Interviewer: What chemical problem does this site pose? The target is a bacterial [histone H3]-lysine(4) N-trimethyltransferase, possibly just one domain of it, and the design is an 83-residue minibinder.

The target sequence is: MVVYEVSLAPIYRPKIRRQRSTLHGWGVFALEDINKNKRIVTYDGEKITAKESADREDRYLRRGEIWCFRLNRRWVIDANVGGNVARFINHSCAPNCYSNIIDGTIWIIAGRSVKTSEELTYNYFTDGDKEIPCRCRPGCTNKL

The starting binder is: RKTAQVEDGEVDLKEIKKQFKAAYKEDRKEYIKKAGGKPSKKELKEFTKQFIKAQKKRVELEYANLSPKQKKAIDKILAKTYQ

The two are predicted to dock like this:
């Protein structure tokens, strides 16, 4: 008797790619249509204390860079160290993605149907000194 | 630093139905191929039962923010369509 396990295909993640943005350096783009609320990619990096993060963030800010993502009161992910492609996903004040922490992992998730070739963006919701001008669109007056 | 902000909203059940339909077509084809012939009715029922179970797990891991109501709707879709 042949017993078949229905193949549990590996969990599928949408195909994405880092590409040069015409407006603001690097960006990450969808290579296929992505359904609303589909998990796209984790935000990876070195897990560090909030205290160590504050020191690194000061140095990153002087270079106009934002790499750190808060997990909780104690821990931060620094994507500048051991990060993945998610670190290149740009901020937008009117984004097509959002972030959520699920079981201790930071996820970038489609906030609506995203079409092939769209740039992925999410609102960073930064909690620092708000010194970096937002460049998500011409004329944006917000700061990060 | 960046912080997370969950956006409220429901998954698109029409797109999930499309995903199930494509998966069923492909998985059933591979199942019959590996069986090397016509499976029995009992074998097909067990395949369908495992397919439904697998699709529930897949949706929970591939999507975020599934409410209990949406999980029940997905269960109904799978039961009515594939039995």
């Amino acid at each position: 008797m042949v017993v078949y396990e229905v193949s549990l295909a590996p969990i599928y993640r949408p195909k994405i790619r880092r590409q040069r943005s015409t407006l603001h350096g690097w960006g990450v783009f969808a290579l296929e249509d992505i359904n609303k609320n589909k998990r796209i990619v984790t935000y990876d990096g070195e897990k560090i204390t909030a205290k160590e993060s504050a020191d690194r963030e000061d140095r990153y800010l002087r270079r106009g860079e934002i790499w750190c993502f808060r997990l909780n009161r104690r821990w931060v992910i620094d994507a500048n160290v051991g990060g993945n492609v998610a670190r290149f996903i740009n901020h937008s004040c009117a984004p097509n993605c959002y972030s959520n922490i699920i079981d201790g992992t930071i996820w970038i998730i489609a906030g609506r149907s995203v079409k092939t070739s769209e740039e992925l963006t999410y609102n960073y919701f930064t909690d620092g000194d708000k010194e970096i001008p937002c460049r998500c669109r011409p004329g944006c007056t917000n700061k990060l | 630093r960046k912080t997370a902000q969950v956006e409220d909203g429901e998954v698109d059940l029409k797109e999930i139905k499309k995903q199930f339909k494509a998966a069923y077509k492909e998985d059933r084809k591979e199942y019959i191929k590996k069986a090397g012939g016509k499976p029995s009715k009992k074998e097909l029922k067990e395949f369908t039962k495992q397919f439904i179970k697998a699709q529930k797990k897949r949706v929970e891991l591939e999507y975020a923010n599934l409410s209990p109501k949406q999980k029940k709707a997905i269960d109904k879709i799978l039961a009515k369509t594939y039995q």

Designer: The surface is largely loops, where exposed backbone lies among hydrophobic and charged side chains. A binder has to cover the greasy patches while replacing the hydrogen bonds that polar groups would otherwise make with water. Every structure and binding effect here is computed, and none is measured. Each trial makes one edit to the working design, the best so far, and only predicted improvements carry forward.

Interviewer: Does E62Q, in the binder's second helix, favour binding or disfavour it?

Designer: It strongly disfavours it, by prediction. The glutamate forms a salt bridge with target K38, hydrogen bonds to the backbone of target Y12 and packs against that residue. Glutamine loses all of this, though it still touches target I11 and pairs its backbone with target R39. The two side chains are nearly the same size, so the negative charge probably matters.

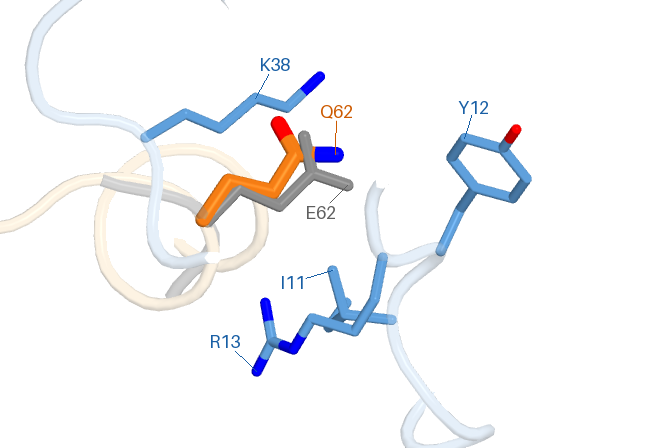
E62Q beside target I11, Y12, R13 and K38, with the old side chain gray, the new one orange and target residues blue. Here and below, any dashes link polar atoms that lie close in one sampled model; only those that persist from model to model count as bonds in the text.

Interviewer: Judge the Y63P variant, in the following loop: does binding drop?

Designer: Yes, predicted binding drops sharply. The tyrosine hydrogen bonds to target N35 and lies against N35, N37 and K38, while its backbone bonds to target R39. With proline, the binder has no reliable placement. Losing the ring and constraining the backbone could both contribute.

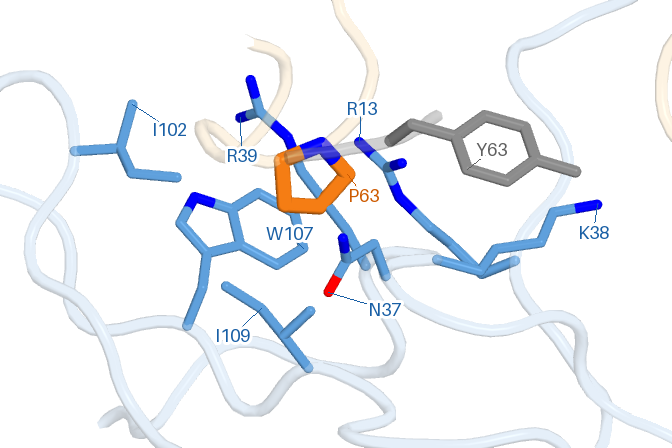
Y63P laid onto the earlier pose, near target N37, K38 and R39.

Interviewer: Does K2T, in the binder's N-terminal tail, cost us anything?

Designer: Yes, some binding is predicted to be lost. The lysine hydrogen bonds to target Y43 and Y122 amid several aromatic rings. Threonine keeps the backbone pairing with target C68 and R70 but loses both side-chain bonds, and binder T3 and L61 each lose a backbone bond. The tail seems to stay docked while fitting less well.

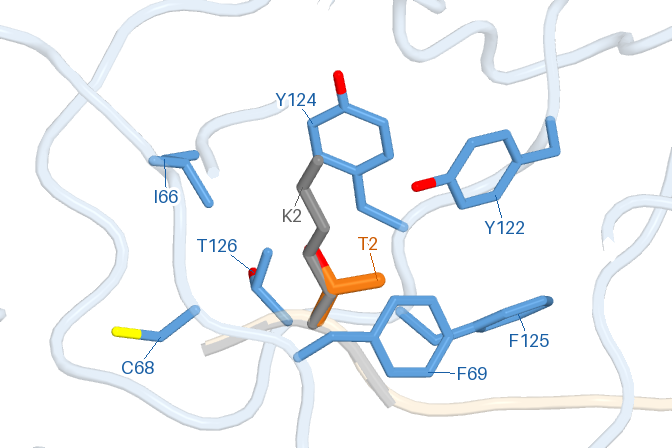
K2T among target C68, F69, Y122 and Y124.

Interviewer: Can I order E60K, in the second helix, without worrying about losing binding?

Designer: Yes, the prediction is that binding holds steady. Either residue hydrogen bonds to target R39 through its own backbone, which probably explains why reversing the side chain's charge matters so little.

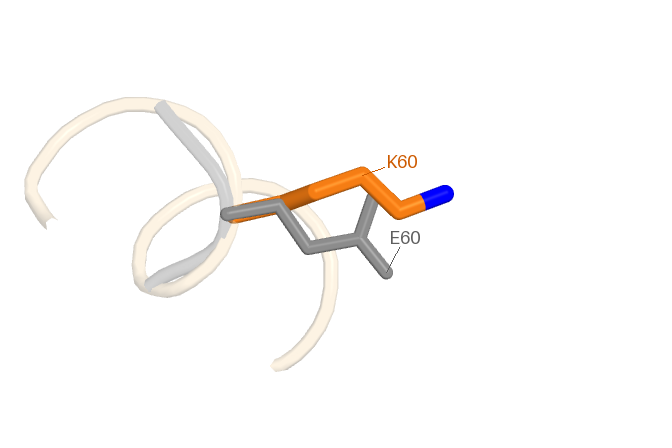
E60K, with no target residue close enough to be drawn.

Interviewer: Does A4V, in the tail, favour binding or disfavour it?

Designer: Neither, the prediction suggests. Alanine and valine both sit against target F69, S99, N100 and I101. There is apparently room for the larger side chain, but no clear benefit, even though binder Q5 gains a backbone bond to target S99.

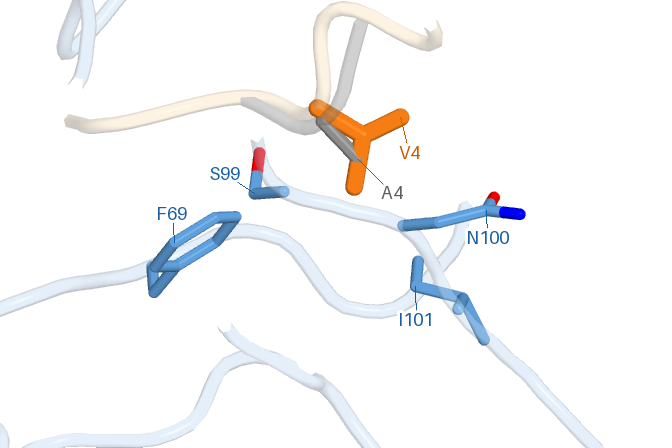
A4V against target F69, S99, N100 and I101.

Interviewer: Judge the K2P variant: does binding drop?

Designer: No, predicted binding climbs, and this becomes the working design. Proline gives up all the lysine's contacts, including the backbone pairing with target C68 and R70. Binder R1 also loses its salt bridge to target E57, while binder G9 gains a backbone bond to target K36.

So the lysine's bonds are not essential. Threonine leaves the tail docked, whereas proline, with no backbone NH to donate, appears to release it. That may let the rest of the binder settle better, though the contacts alone don't establish it.

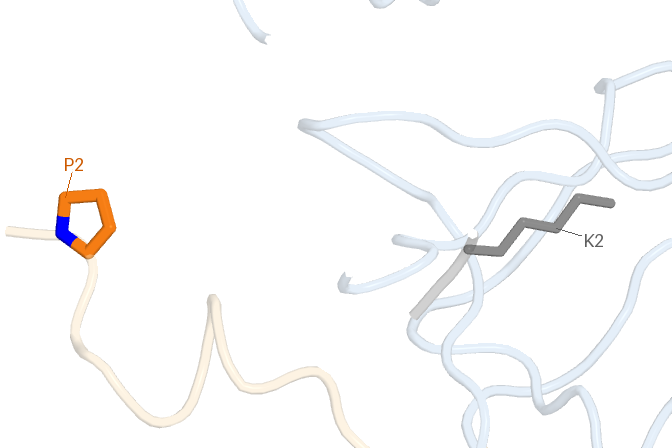
K2P with the old binder laid onto the new pose, and no target residue close enough to be drawn.

Interviewer: Does N65S, in the loop after the second helix, cost us anything?

Designer: Yes, the predicted loss is large. Asparagine hydrogen bonds to target Y98, whereas serine only grazes target N37 and I102. The binder shifts: its R1 returns to target E57, and its G9 and D12 lose backbone bonds to target K36 and N35. Serine may be too short to hold this loop in place.

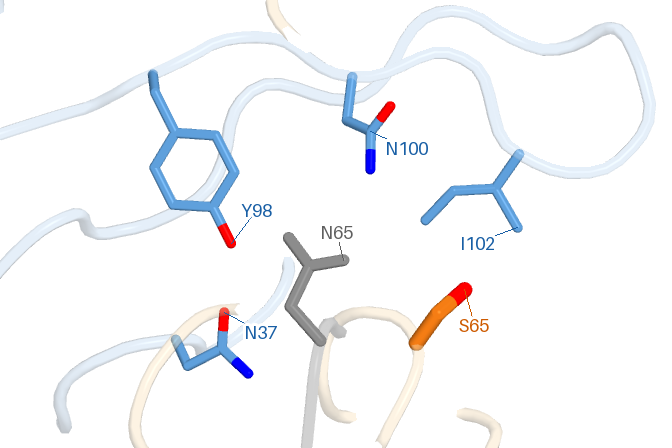
N65S near target N37, Y98, N100 and I102.

Interviewer: Can I order E15L, near the start of the first helix, without worrying about losing binding?

Designer: Yes, binding is expected to hold. The glutamate only brushes target N35, and leucine rests against it more fully. A polar asparagine presumably offers little reward for a hydrophobic neighbour.

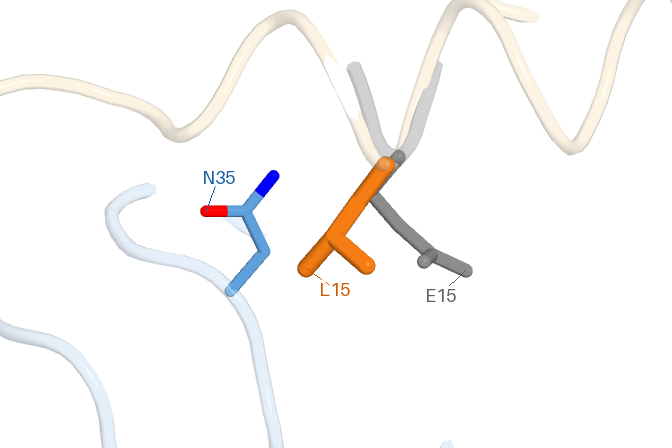
E15L beside target N35.

Interviewer: Does E15P favour binding or disfavour it?

Designer: It favours it in the prediction, and joins K2P in the working design. Proline has just as little contact with target N35 as glutamate does, so the contacts don't explain the gain. Proline often suits a helix's first turn and may steady the binder's shape there, which leucine would not do in the same way.

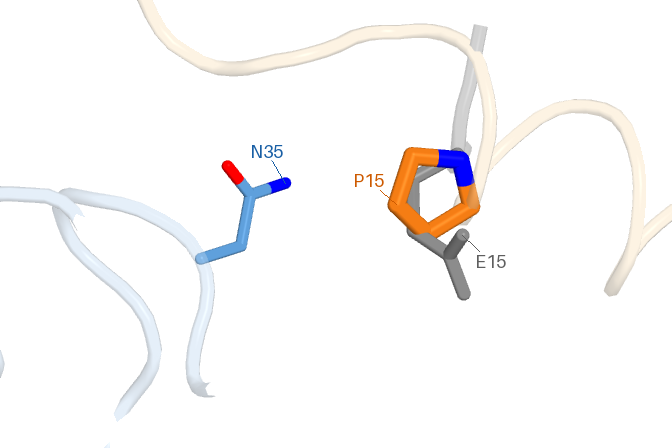
E15P beside target N35.

Interviewer: Judge the L61I variant, in the second helix: does binding drop?

Designer: Yes, it is predicted to drop. Leucine nestles against target L8 and I11. Isoleucine keeps I11 and the backbone bonds to target R13 and R39 but misses L8, and binder V11 loses contact with target K36. Branching closer to the backbone seems to be the poorer shape for this hydrophobic patch.

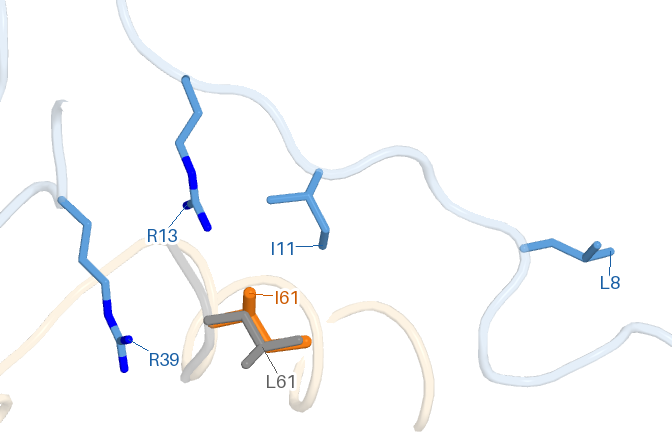
L61I among target L8, I11, R13 and R39.

Interviewer: Does Q50L, earlier in that helix, cost us anything?

Designer: No cost is predicted; binding holds. Both side chains lie against target Y4 and V6, and binder E62 picks up contact with target I11. Covering that surface appears to be enough, with no advantage from a greasier residue.

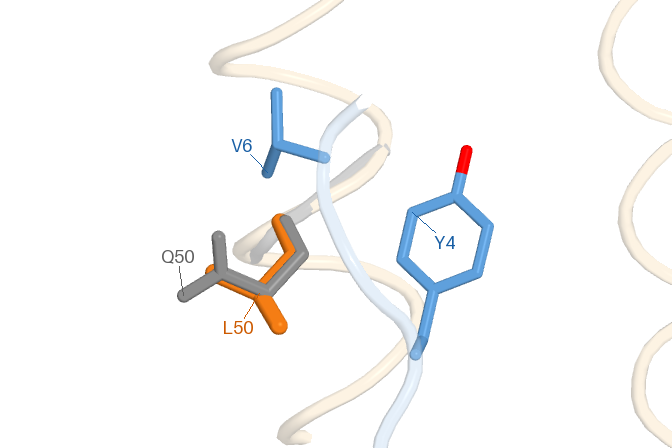
Q50L against target Y4 and V6.

Interviewer: Can I order E7T, in the loop before the first helix, without worrying about losing binding?

Designer: Yes, modelled binding stays about level. The glutamate's backbone hydrogen bonds to target K36 and G111, while threonine only skims them. Those bonds seem to contribute little overall.

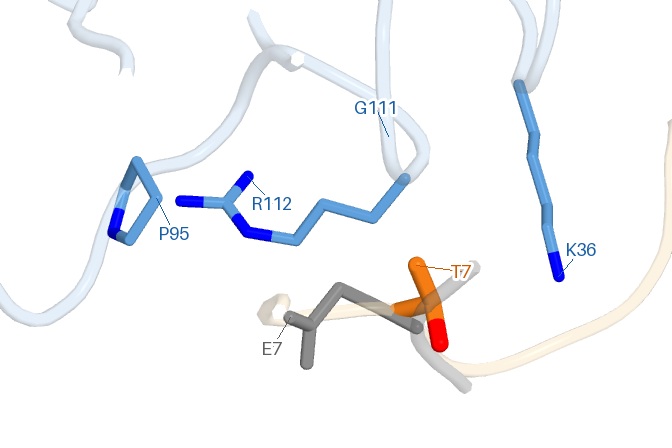
E7T near target K36, P95, G111 and R112.

Interviewer: Does Y31R, in the first helix, favour binding or disfavour it?

Designer: The prediction heavily disfavours it. Tyrosine packs against target V2 and Y4, and hydrogen bonds to V2's backbone. With arginine, no convincing bound arrangement emerges. A flexible, charged chain is probably a poor substitute for a flat ring on this hydrophobic stretch.

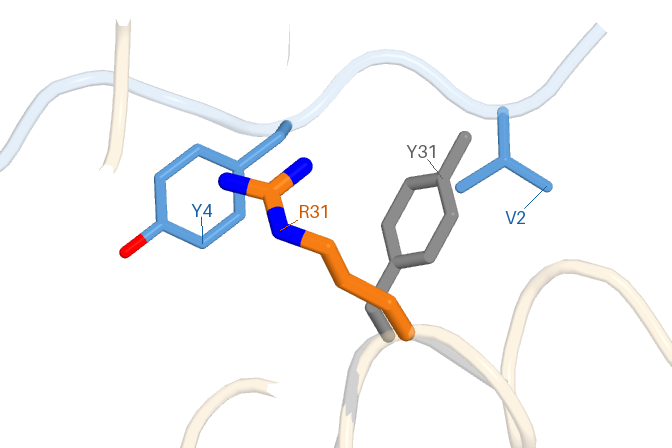
Y31R laid onto the earlier pose, beside target V2 and Y4.

Interviewer: Judge the E62W variant: does binding drop?

Designer: Yes, steeply in the prediction, and the binder's placement becomes uncertain. Tryptophan cannot reproduce the glutamate's salt bridge to target K38 and may be too bulky beside target Y12. Together with E62Q, this points to a need for the carboxylate.

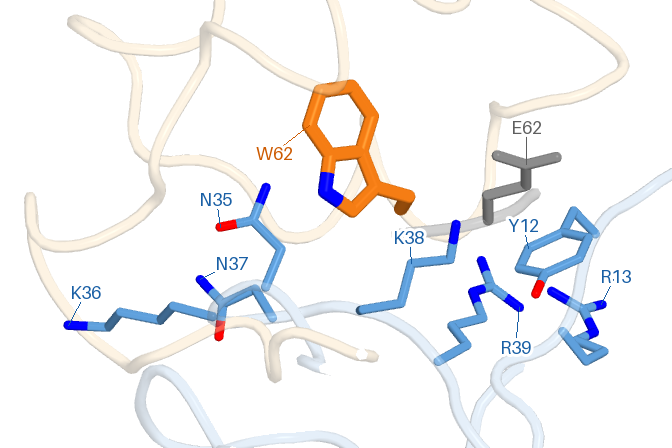
E62W laid onto the earlier pose, near target Y12, K38 and R39.

Interviewer: Does K57P, in the second helix, cost us anything?

Designer: Yes, the prediction shows a loss. Lysine rests on target L8, and proline makes no lasting contact. Neighbouring binder R58 trades its hydrogen bond to the backbone of target P10 for packing on target I11. A proline this far into a helix probably distorts it as well.

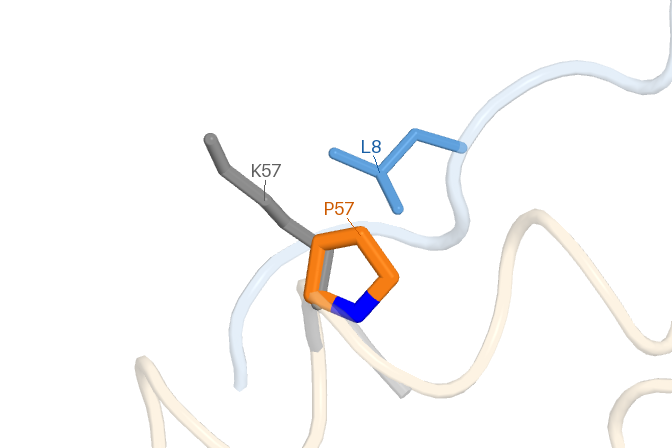
K57P near target L8.

Interviewer: Can I order D8N, in the loop before the first helix, without worrying about losing binding?

Designer: Yes, predicted binding is about the same. Aspartate scarcely reaches target K36. Asparagine leans on target R112 instead, and binder Q5 gains contact with target Y98. The charge seems dispensable here, even with basic residues nearby.

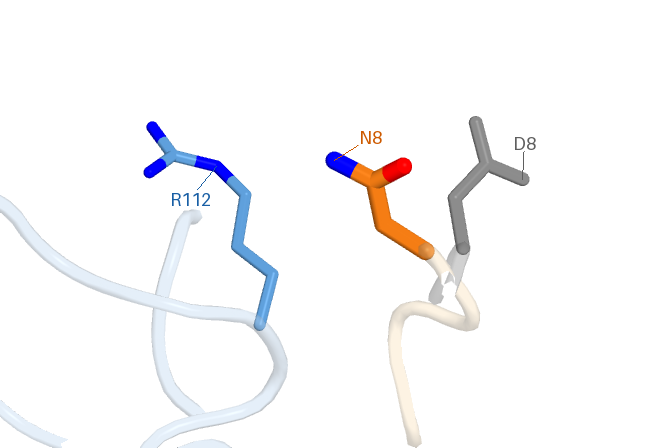
D8N beside target R112.

Interviewer: Does E7P favour binding or disfavour it?

Designer: Neither, as modelled. Proline keeps the backbone bond to target K36 and replaces the pairing with target G111 with packing on G111 and Y98. Elsewhere, a few packing contacts come and go. As with threonine, the position seems tolerant.

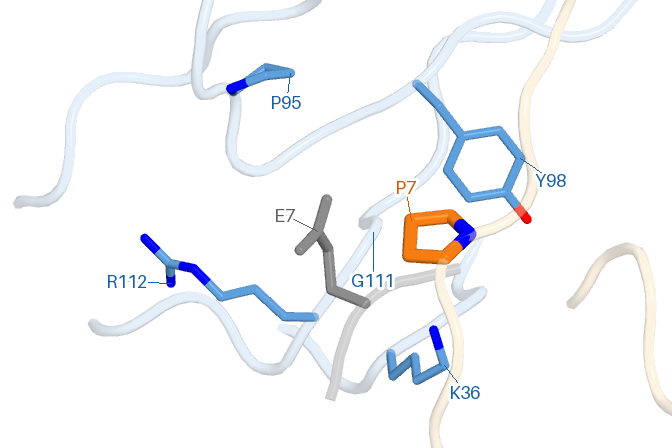
E7P near target K36, Y98, G111 and R112.

Interviewer: Judge the R1P variant, at the tip of the tail: does binding drop?

Designer: No, predicted binding holds steady. In the working design, arginine only grazes target F125, and proline has no persistent contact. There seems to be little left to lose here.

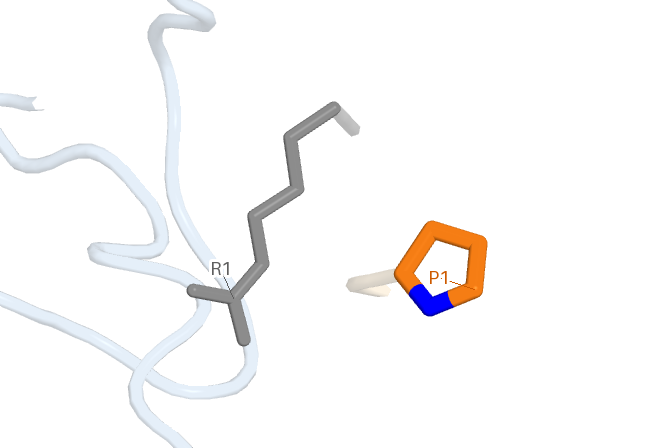
R1P with the old binder laid onto the new pose, and no target residue close enough to be drawn.

Interviewer: Which design comes out best overall?

Designer: The one carrying K2P and E15P. It has a confidently modelled interface and is predicted to bind far better than the start.

Its sequence is: RPTAQVEDGEVDLKPIKKQFKAAYKEDRKEYIKKAGGKPSKKELKEFTKQFIKAQKKRVELEYANLSPKQKKAIDKILAKTYQ

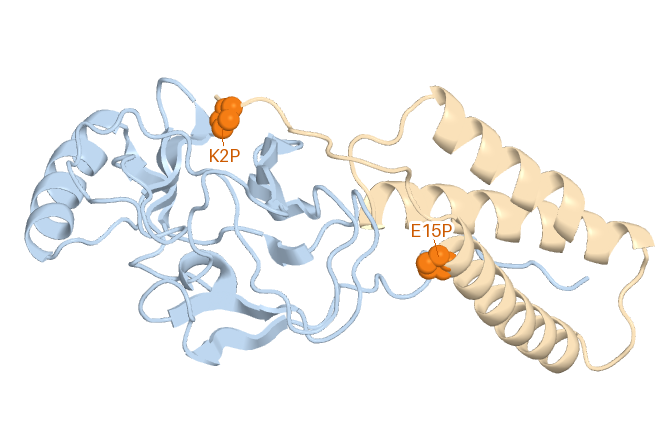
The final complex, with the target pale blue, the binder pale orange and side chains that differ from the start as orange spheres.

Interviewer: What does this target want from a binder?

Designer: The predictions favour an interface built around binder positions 61 to 65. They favour leucine at 61 against target L8 and I11, glutamate at 62 for target K38 and Y12, tyrosine at 63 along target N35 to K38, and asparagine at 65 for target Y98 and N100. Backbone bonds to target N37 and R39 secure that stretch. Binder Y31 adds an aromatic anchor on target V2 and Y4, and binder K57 helps cover target L8.

Binder positions 1, 4, 7, 8, 50 and 60 tolerate the substitutions tried. Proline is favoured at 2 and 15, probably for its effect on the backbone, since it makes little or no contact at either. The predictions argue against proline at 57 or 63, threonine at 2, isoleucine at 61, removing the charge at 62, shortening 65 and replacing the ring at 31 with arginine.